The target was urease subunit beta from Haloquadratum walsbyi: MSNITPGELIPADKPVEINADRETTSVTVENTGDRPSQVGSHFHFFETNPALSFDRKSAYGMRLDIPAGTAIRFEPGCEKDVDLVAIGGDRIVKGMGGLVNGELDADETREQAFERARNADYMEEQ

The starting binder was an antibody Fv: VH: QVQLVQSGAEVKKPGSSVKVSCKASGYTFSYDTIHWVRQAPGQGLEWMGEIVTITGYTDYNQRFKGRVTITADESTSTAYMELSSLRSEDTAVYYCARQQQDEPIPFGIWGQGTLVTVSS VL: DIVMTQTPLSLSVTPGQPASISCRSSQSLVDDDGFNFLHWYLQKPGQSPQLLIYEISNRFSGVPDRFSGSGSGTDFTLKISRVEAEDVGVYYCMQDREGPITFGQGTKLEIK

This is the structural model for those sequences.
Amino acid sequence: MSNITPGELIPADKPVEINADRETTSVTVENTGDRPSQVGSHFHFFETNPALSFDRKSAYGMRLDIPAGTAIRFEPGCEKDVDLVAIGGDRIVKGMGGLVNGELDADETREQAFERARNADYMEEQ
Amino acid sequence: QVQLVQSGAEVKKPGSSVKVSCKASGYTFSYDTIHWVRQAPGQGLEWMGEIVTITGYTDYNQRFKGRVTITADESTSTAYMELSSLRSEDTAVYYCARQQQDEPIPFGIWGQGTLVTVSS
Amino acid sequence: DIVMTQTPLSLSVTPGQPASISCRSSQSLVDDDGFNFLHWYLQKPGQSPQLLIYEISNRFSGVPDRFSGSGSGTDFTLKISRVEAEDVGVYYCMQDREGPITFGQGTKLEIK
Repeated sequence: MSNITPGELIPADKPVEINADRETTSVTVENTGDRPSQVGSHFHFFETNPALSFDRKSAYGMRLDIPAGTAIRFEPGCEKDVDLVAIGGDRIVKGMGGLVNGELDADETREQAFERARNADYMEEQ
Repeated sequence: QVQLVQSGAEVKKPGSSVKVSCKASGYTFSYDTIHWVRQAPGQGLEWMGEIVTITGYTDYNQRFKGRVTITADESTSTAYMELSSLRSEDTAVYYCARQQQDEPIPFGIWGQGTLVTVSS
Repeated sequence: DIVMTQTPLSLSVTPGQPASISCRSSQSLVDDDGFNFLHWYLQKPGQSPQLLIYEISNRFSGVPDRFSGSGSGTDFTLKISRVEAEDVGVYYCMQDREGPITFGQGTKLEIK
């Protein structure tokens, strides 16, 4: 949990501090499918199995906030709260679910990823 | 229980094309990446390309200069690799390998391999 | 392309003795999030390759604990604490950090 004091301004351009101020969020995930789904810590959570139901837009550019090399399993009908953290490094995603294939932070990439997700029924709402 | 079953061995003439199939058994392609890897006799492993089966995203090793085309048919859970303009150097065993998109395990399941022999 | 260089290319080991295989990459295989993109495969004679170790040090299901992996950055090692007859084959390191995916040349392990 961040120790940010109420009313404190968070510097937009604070250099040097690696991973200390990464964006985090939590989502509630339901497996609406009939088979287990396992998601590894490195995976771009936005692109996970469409049978997993959650606020998918909030997961754009995010991964599970769990140790490297580990995973979370979602059993059919299971509902879990999971913590997400922004993907680090160059923030370029290729492959995975095939929805992004580019720079996460580019507006065009995000717009195309959302469109691909809707077309493949990952998301039903704008 | 999950298997990748590949089509049988082929003998081809130089200049022709070959299409090797890779069928998933015991699982559907829903969230797979299927990779293709070849191995010339007595030599090492060479990655050819991949397909993310649900979106159709492909990526290819530039070494093949556009001679490789990888496709997938979700309704039959089958991926295909087509190599065109065959040369004798393309004689190799061709493998498909599975990476489930949601799993952290790279290339955990391999097909049995398909020998392609290119001779005049 | 990331070049993967294995040493030695051939290794003869007396049963029960340890073996060590080195793999070096031309670029780092550990990213800013700490994820590891180095994996080890064994191809036994006449068989398809099989996964041994993923992400530097994690043993795949069913792999005996005499196999271990270590390393960081560009320098990686696969160790077999006590070689058995069933360990014969060719060992490959592989990186999937950056396309194209690349393998080392292979290290052939034989029993003396």

Residues were numbered sequentially along each chain. Heavy CDR3 lay against target S37 to F43, heavy CDR2 against the glycine-rich target loop around G97, and heavy CDR1 beside target R35, N49 and P50. Light CDR1 faced target R22, H42 and R63. All structures and binding effects were computed rather than measured, and may be mistaken.

## Mutant 1: heavy Y57S and D102W

Heavy Y57 touched target G95, G98 and N101, while heavy D102 hydrogen-bonded to target S37 and, backbone to backbone, G40. The double mutant was predicted to be as effective a binder as the start, which remained the working design. Serine bonded to target N101, and tryptophan traded the S37 bond for contact with target F43 and T48 to P50. Opposing effects may have cancelled.

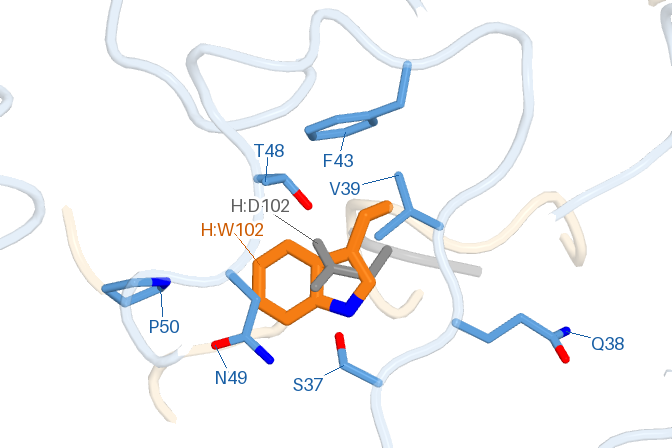
Heavy D102W is shown with the old side chain gray, the new one orange, and target residues including S37, F43 and P50 blue. Each close-up shows one of several predicted models, with close polar atoms joined by dashes; the text counts only contacts that most of the models share.

## Mutant 2: heavy P104Y

Heavy P104, in CDR3, rested on target G40. The tyrosine variant was expected to bind about as well as the working design and was set aside. Its ring met target H42 instead, apparently an even exchange.

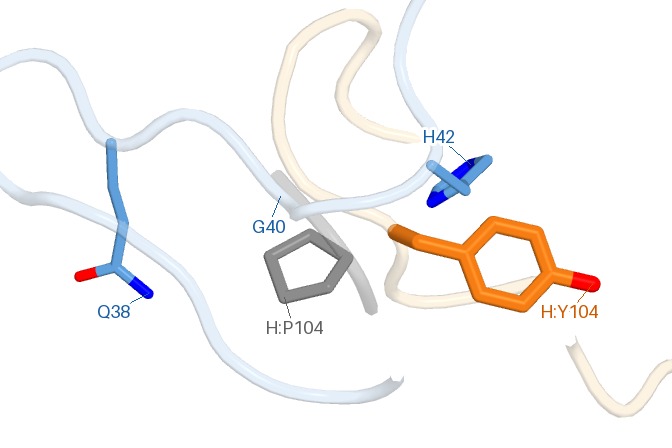
Heavy P104Y is shown with target Q38, G40 and H42.

## Mutant 3: heavy D102N

Besides bonding to target S37 and G40, heavy D102 touched V39. Predicted affinity improved after D102N, which entered the working design. Asparagine kept those contacts and added target T48. A neutral amide of similar size probably suited this uncharged patch better than a carboxylate, which is costly to withdraw from water.

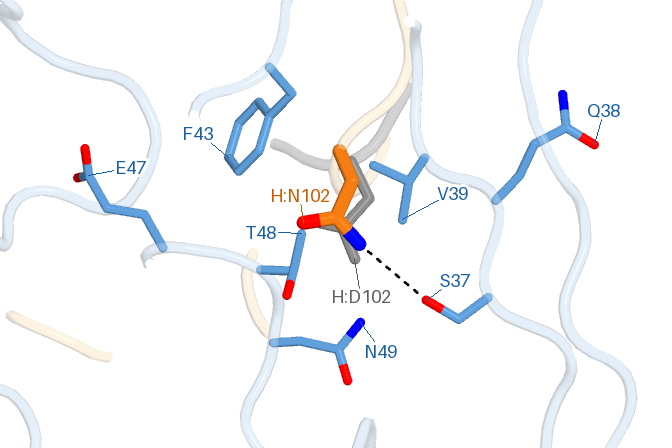
Heavy D102N is shown with target S37, V39, F43 and T48.

## Mutant 4: light D32H

Light D32, in CDR1, touched target G89 and sat near the like-charged target D90. D32H left the antibody an equally good binder in the prediction and was dropped. Histidine removed that charge pairing and hydrogen-bonded to target E17, but neither change seemed to matter much.

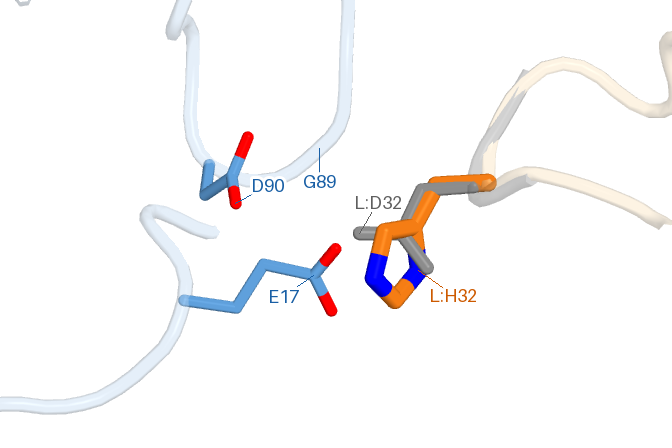
Light D32H is shown with target E17, G89 and D90.

## Mutant 5: heavy T55S and light D33W

Heavy T55 bonded to the target G97 backbone. Light D33 formed salt bridges with target R22 and R63 and bonded to the G88 backbone. The pair was a large loss for predicted binding and was rejected. Serine preserved its bond, whereas tryptophan lay against the arginines and target V85 and I87 without the aspartate's polar links. Lost charge pairing was the likelier cause, though the substitutions were not separated.

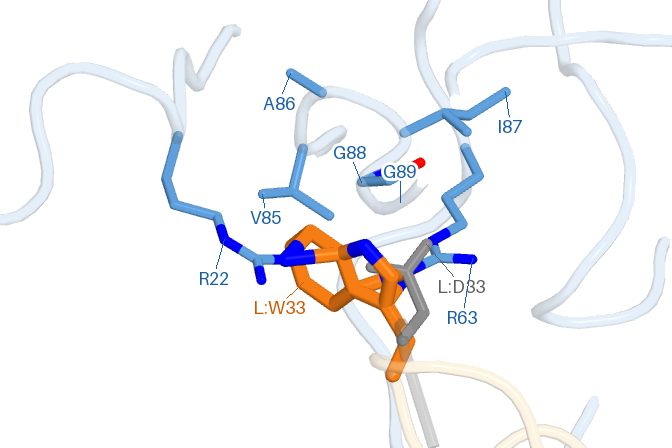
Light D33W is shown with target R22, R63, V85, I87 and G88.

## Mutant 6: heavy V52Q

Heavy V52, in CDR2, sat against target G97. As a variant of the working design, V52Q was modelled as an equally effective binder and was not kept. Glutamine touched the same glycine, its amide apparently finding no partner.

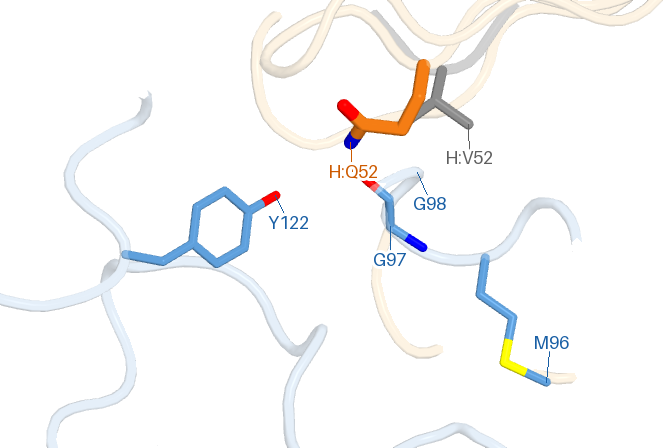
Heavy V52Q is shown with target M96, G97, G98 and Y122.

## Mutant 7: heavy S30D and E103Q

Heavy S30 had no lasting target contact, and heavy E103 touched target Q38. This variant was likely to bind about as well as the working design, which stayed unchanged. The aspartate formed a salt bridge with target R35, and the glutamine hydrogen-bonded to Q38. These links may only have repaid the cost of displacing water.

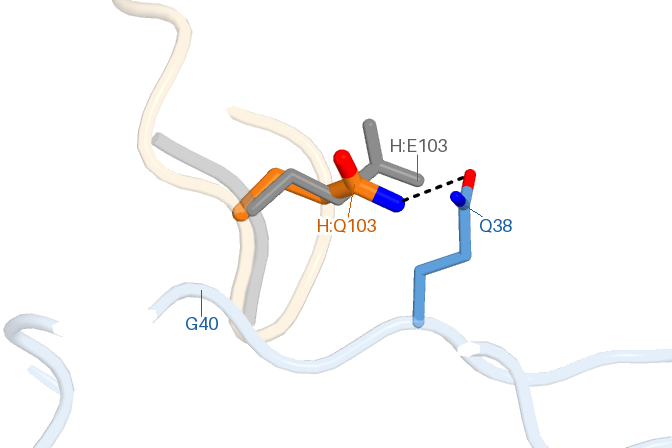
Heavy E103Q is shown with target Q38 and G40.

## Mutant 8: heavy I54R

Heavy I54, in CDR2, leaned on target Y122. Computed affinity improved slightly after I54R, and it was carried forward. Arginine still touched Y122 and also bonded to the target A120 backbone, so its reach and polar tip probably supplied the small gain.

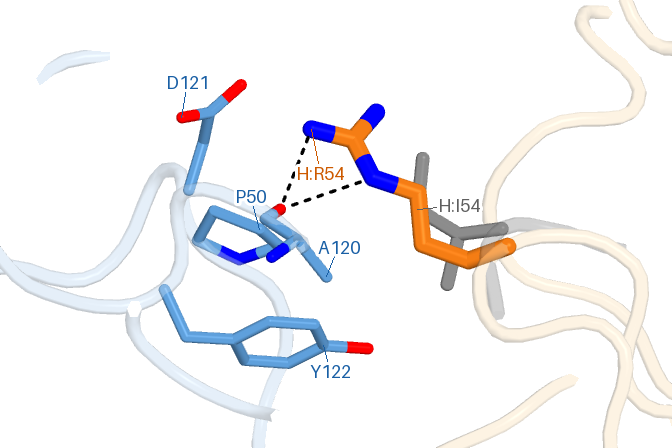
Heavy I54R is shown with target P50, A120, D121 and Y122.

## Mutant 9: heavy G108D and light F35D

Heavy G108, in CDR3, made no stable target contact, while light F35 lay against target S41, H42, R63 and A68. The substitutions left the antibody a stronger predicted binder, and both were kept. Light D35 gained a salt bridge to target R63 and hydrogen bonds to S41 and the G69 backbone. Heavy D108 stayed off the target, but an indirect effect was possible, so neither could take sole credit.

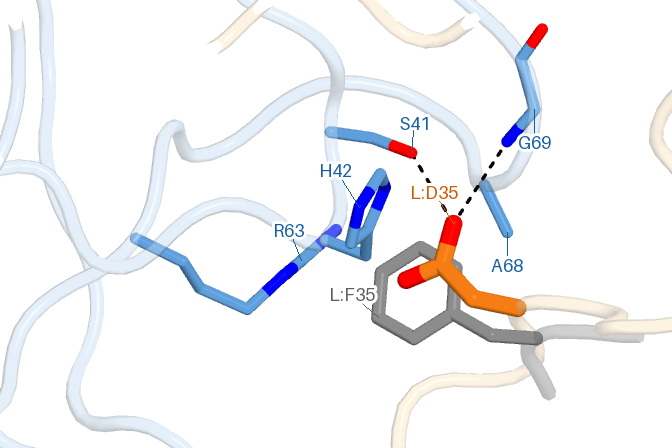
Light F35D is shown with target S41, H42, R63, A68 and G69.

## Mutant 10: heavy Y57L

Heavy Y57 covered target G95, G98 and N101. Y57L was a loss for modelled binding, so tyrosine stayed. Leucine no longer reached G95, and its branched shape may have fitted the glycine-rich loop less well than a flat ring. Serine had been tolerated here, but with a new hydrogen bond and a second substitution that could have masked a cost.

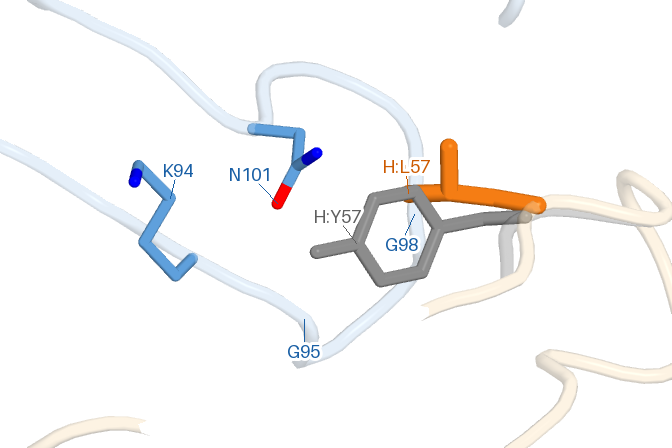
Heavy Y57L is shown with target K94, G95, G98 and N101.

## Mutant 11: heavy N102E

Heavy N102 by now bonded to target S37, N49 and the backbones of Q38, G40 and N49. As a variant of the working design, N102E was a slightly weaker predicted binder and was discarded. Glutamate kept the other bonds but lost those to the Q38 and N49 backbones. It probably missed the amide's ability to donate hydrogen bonds, consistent with asparagine's earlier advantage over aspartate.

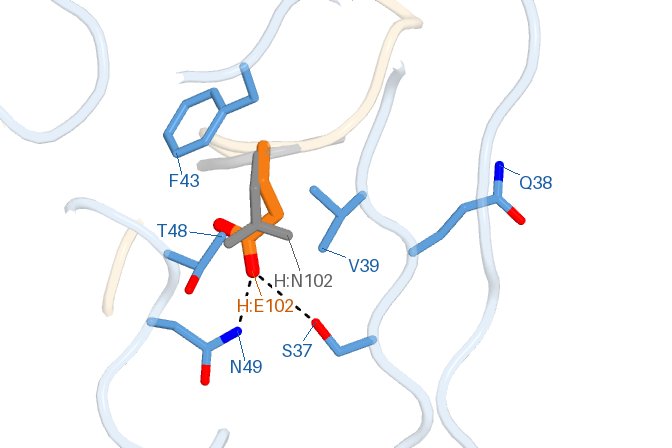
Heavy N102E is shown with target S37, Q38, F43 and N49.

## Mutant 12: light D33F

Light D33 still paired with target R22 and R63 and bonded to the G88 backbone. The D33F variant was expected to bind less avidly than the working design and was rejected. Phenylalanine spread over the arginines and target I18, N19, V85 and I87. As in the tryptophan mutant, broader contact apparently could not replace the salt bridges.

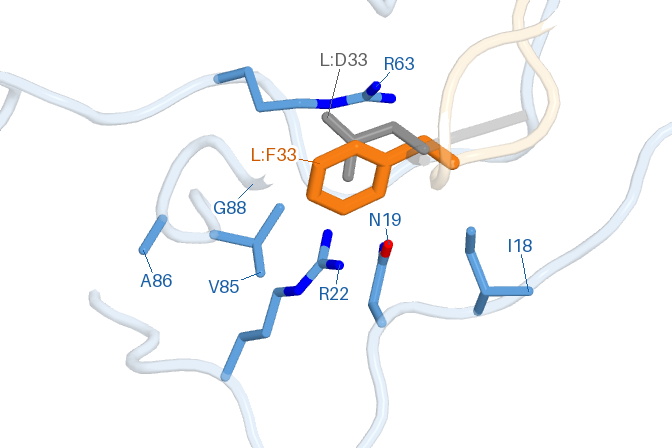
Light D33F is shown with target I18, N19, R22, R63 and V85.

## Mutant 13: light D35F

Light D35 held target S41, R63 and G69 through polar bonds, and this substitution restored the original phenylalanine. Predicted affinity was unchanged, and aspartate stayed. The ring regained its old contacts with target S41, H42, R63 and A68, apparently a fair trade here. Since heavy D108 was still present, it may have contributed to the gain in mutant 9.

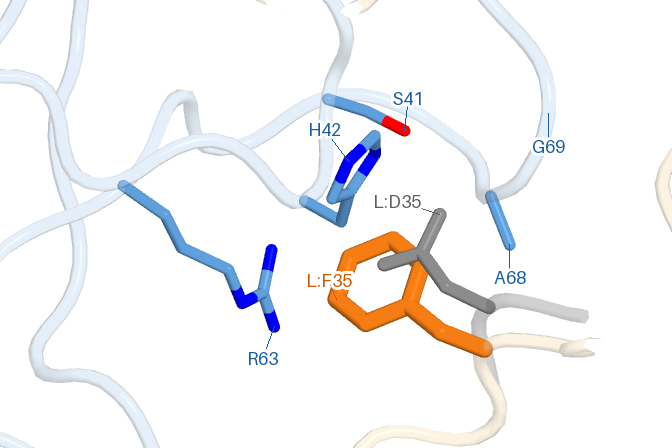
Light D35F is shown with target S41, H42, R63, A68 and G69.

## Mutant 14: light N36T

Light N36, in CDR1, had no persistent contact with the target. N36T left the antibody a stronger binder by computation and joined the working design. Threonine made no steady contact either, although heavy Y31 newly engaged target A120 and Y122. Local contacts did not explain the gain; a shift in loop shape or binding angle was possible.

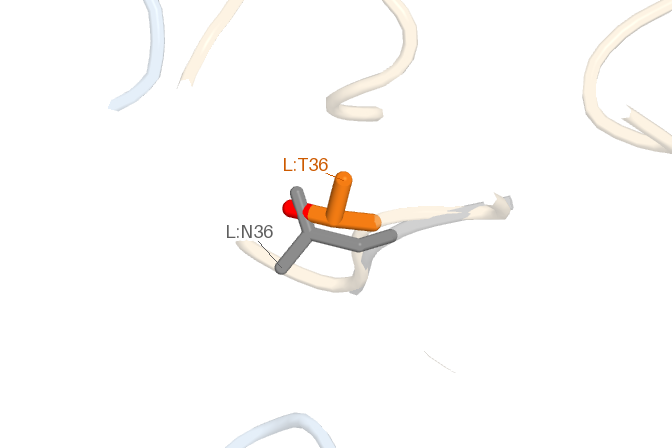
Light N36T is shown with no target residue near enough to draw.

## Mutant 15: heavy Y31V

Heavy Y31, in CDR1, touched target P50 and Y122 and bonded to the A120 backbone. Y31V was predicted to be binding-neutral and was not adopted. Valine touched target N49 and P50, while heavy R54 lost a salt bridge to target D121. The lost contacts seemed dispensable, or were offset by new ones elsewhere.

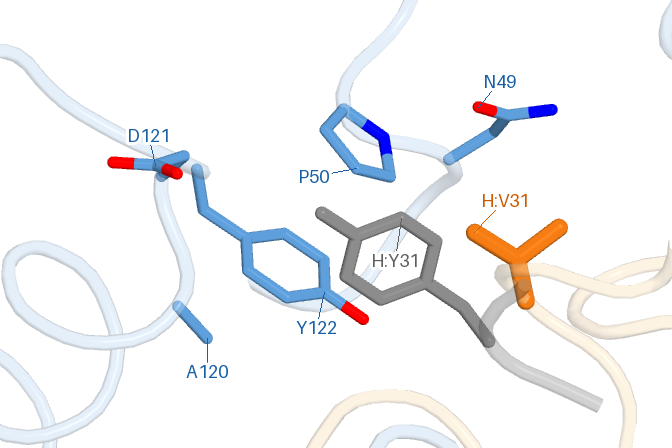
Heavy Y31V is shown with target N49, P50, A120, D121 and Y122.

## Mutant 16: light D35F beside T36

Light D35, now next to light T36, still bonded to target S41, R63 and G69. As a variant of this working design, D35F was a weaker predicted binder, so aspartate was retained. Phenylalanine made the same contacts as in mutant 13, but this time heavy Y31 lost its bond to target A120. The aspartate's value apparently depended on its neighbor, perhaps because together they steadied one binding arrangement.

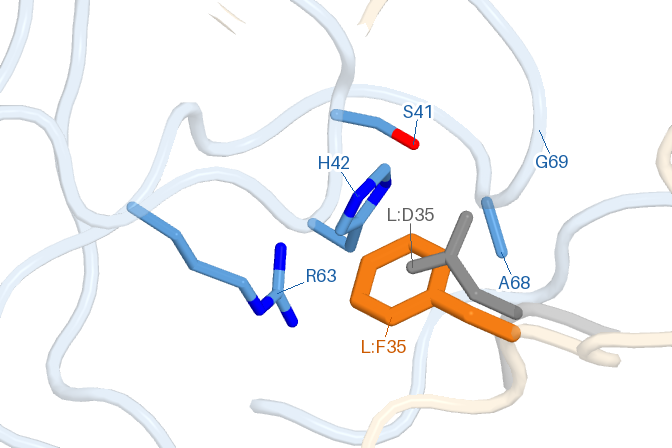
Light D35F is shown among target S41, H42, R63, A68 and G69.

## Final design

The best design carried heavy I54R, D102N and G108D with light F35D and N36T. It was predicted to bind far better than the start, with a confidently modelled interface.

Its sequence was: VH: QVQLVQSGAEVKKPGSSVKVSCKASGYTFSYDTIHWVRQAPGQGLEWMGEIVTRTGYTDYNQRFKGRVTITADESTSTAYMELSSLRSEDTAVYYCARQQQNEPIPFDIWGQGTLVTVSS VL: DIVMTQTPLSLSVTPGQPASISCRSSQSLVDDDGDTFLHWYLQKPGQSPQLLIYEISNRFSGVPDRFSGSGSGTDFTLKISRVEAEDVGVYYCMQDREGPITFGQGTKLEIK

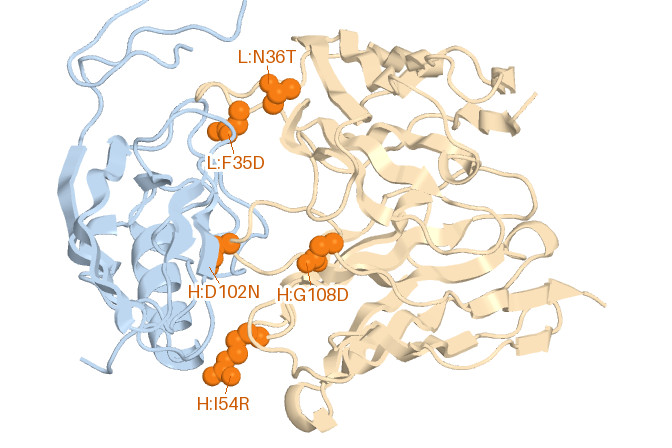
The whole final complex is shown with the target pale blue, the binder pale orange, and side chains that differ from the start as orange spheres.

## What the target wanted

The predictions favored an acidic light CDR1 facing the target's arginines: aspartate at light 33 for R22 and R63, and at light 35 for R63, S41 and G69, particularly with threonine at light 36. At heavy 102 they favored a short neutral amide, able to bond to target S37 and the nearby backbone. In heavy CDR2, tyrosine at 57 suited the glycine-rich target loop, and arginine at 54 gave a slight advantage near target A120 and D121.

They disfavored aromatic residues at light 33, phenylalanine at light 35 beside T36, leucine at heavy 57 and acids at heavy 102. The substitutions tried at heavy 30, 31, 52, 103 and 104 and light 32 made little difference. Added contacts alone were a poor guide to predicted binding; matching the target's charges and backbone groups at the central positions appeared to count for more.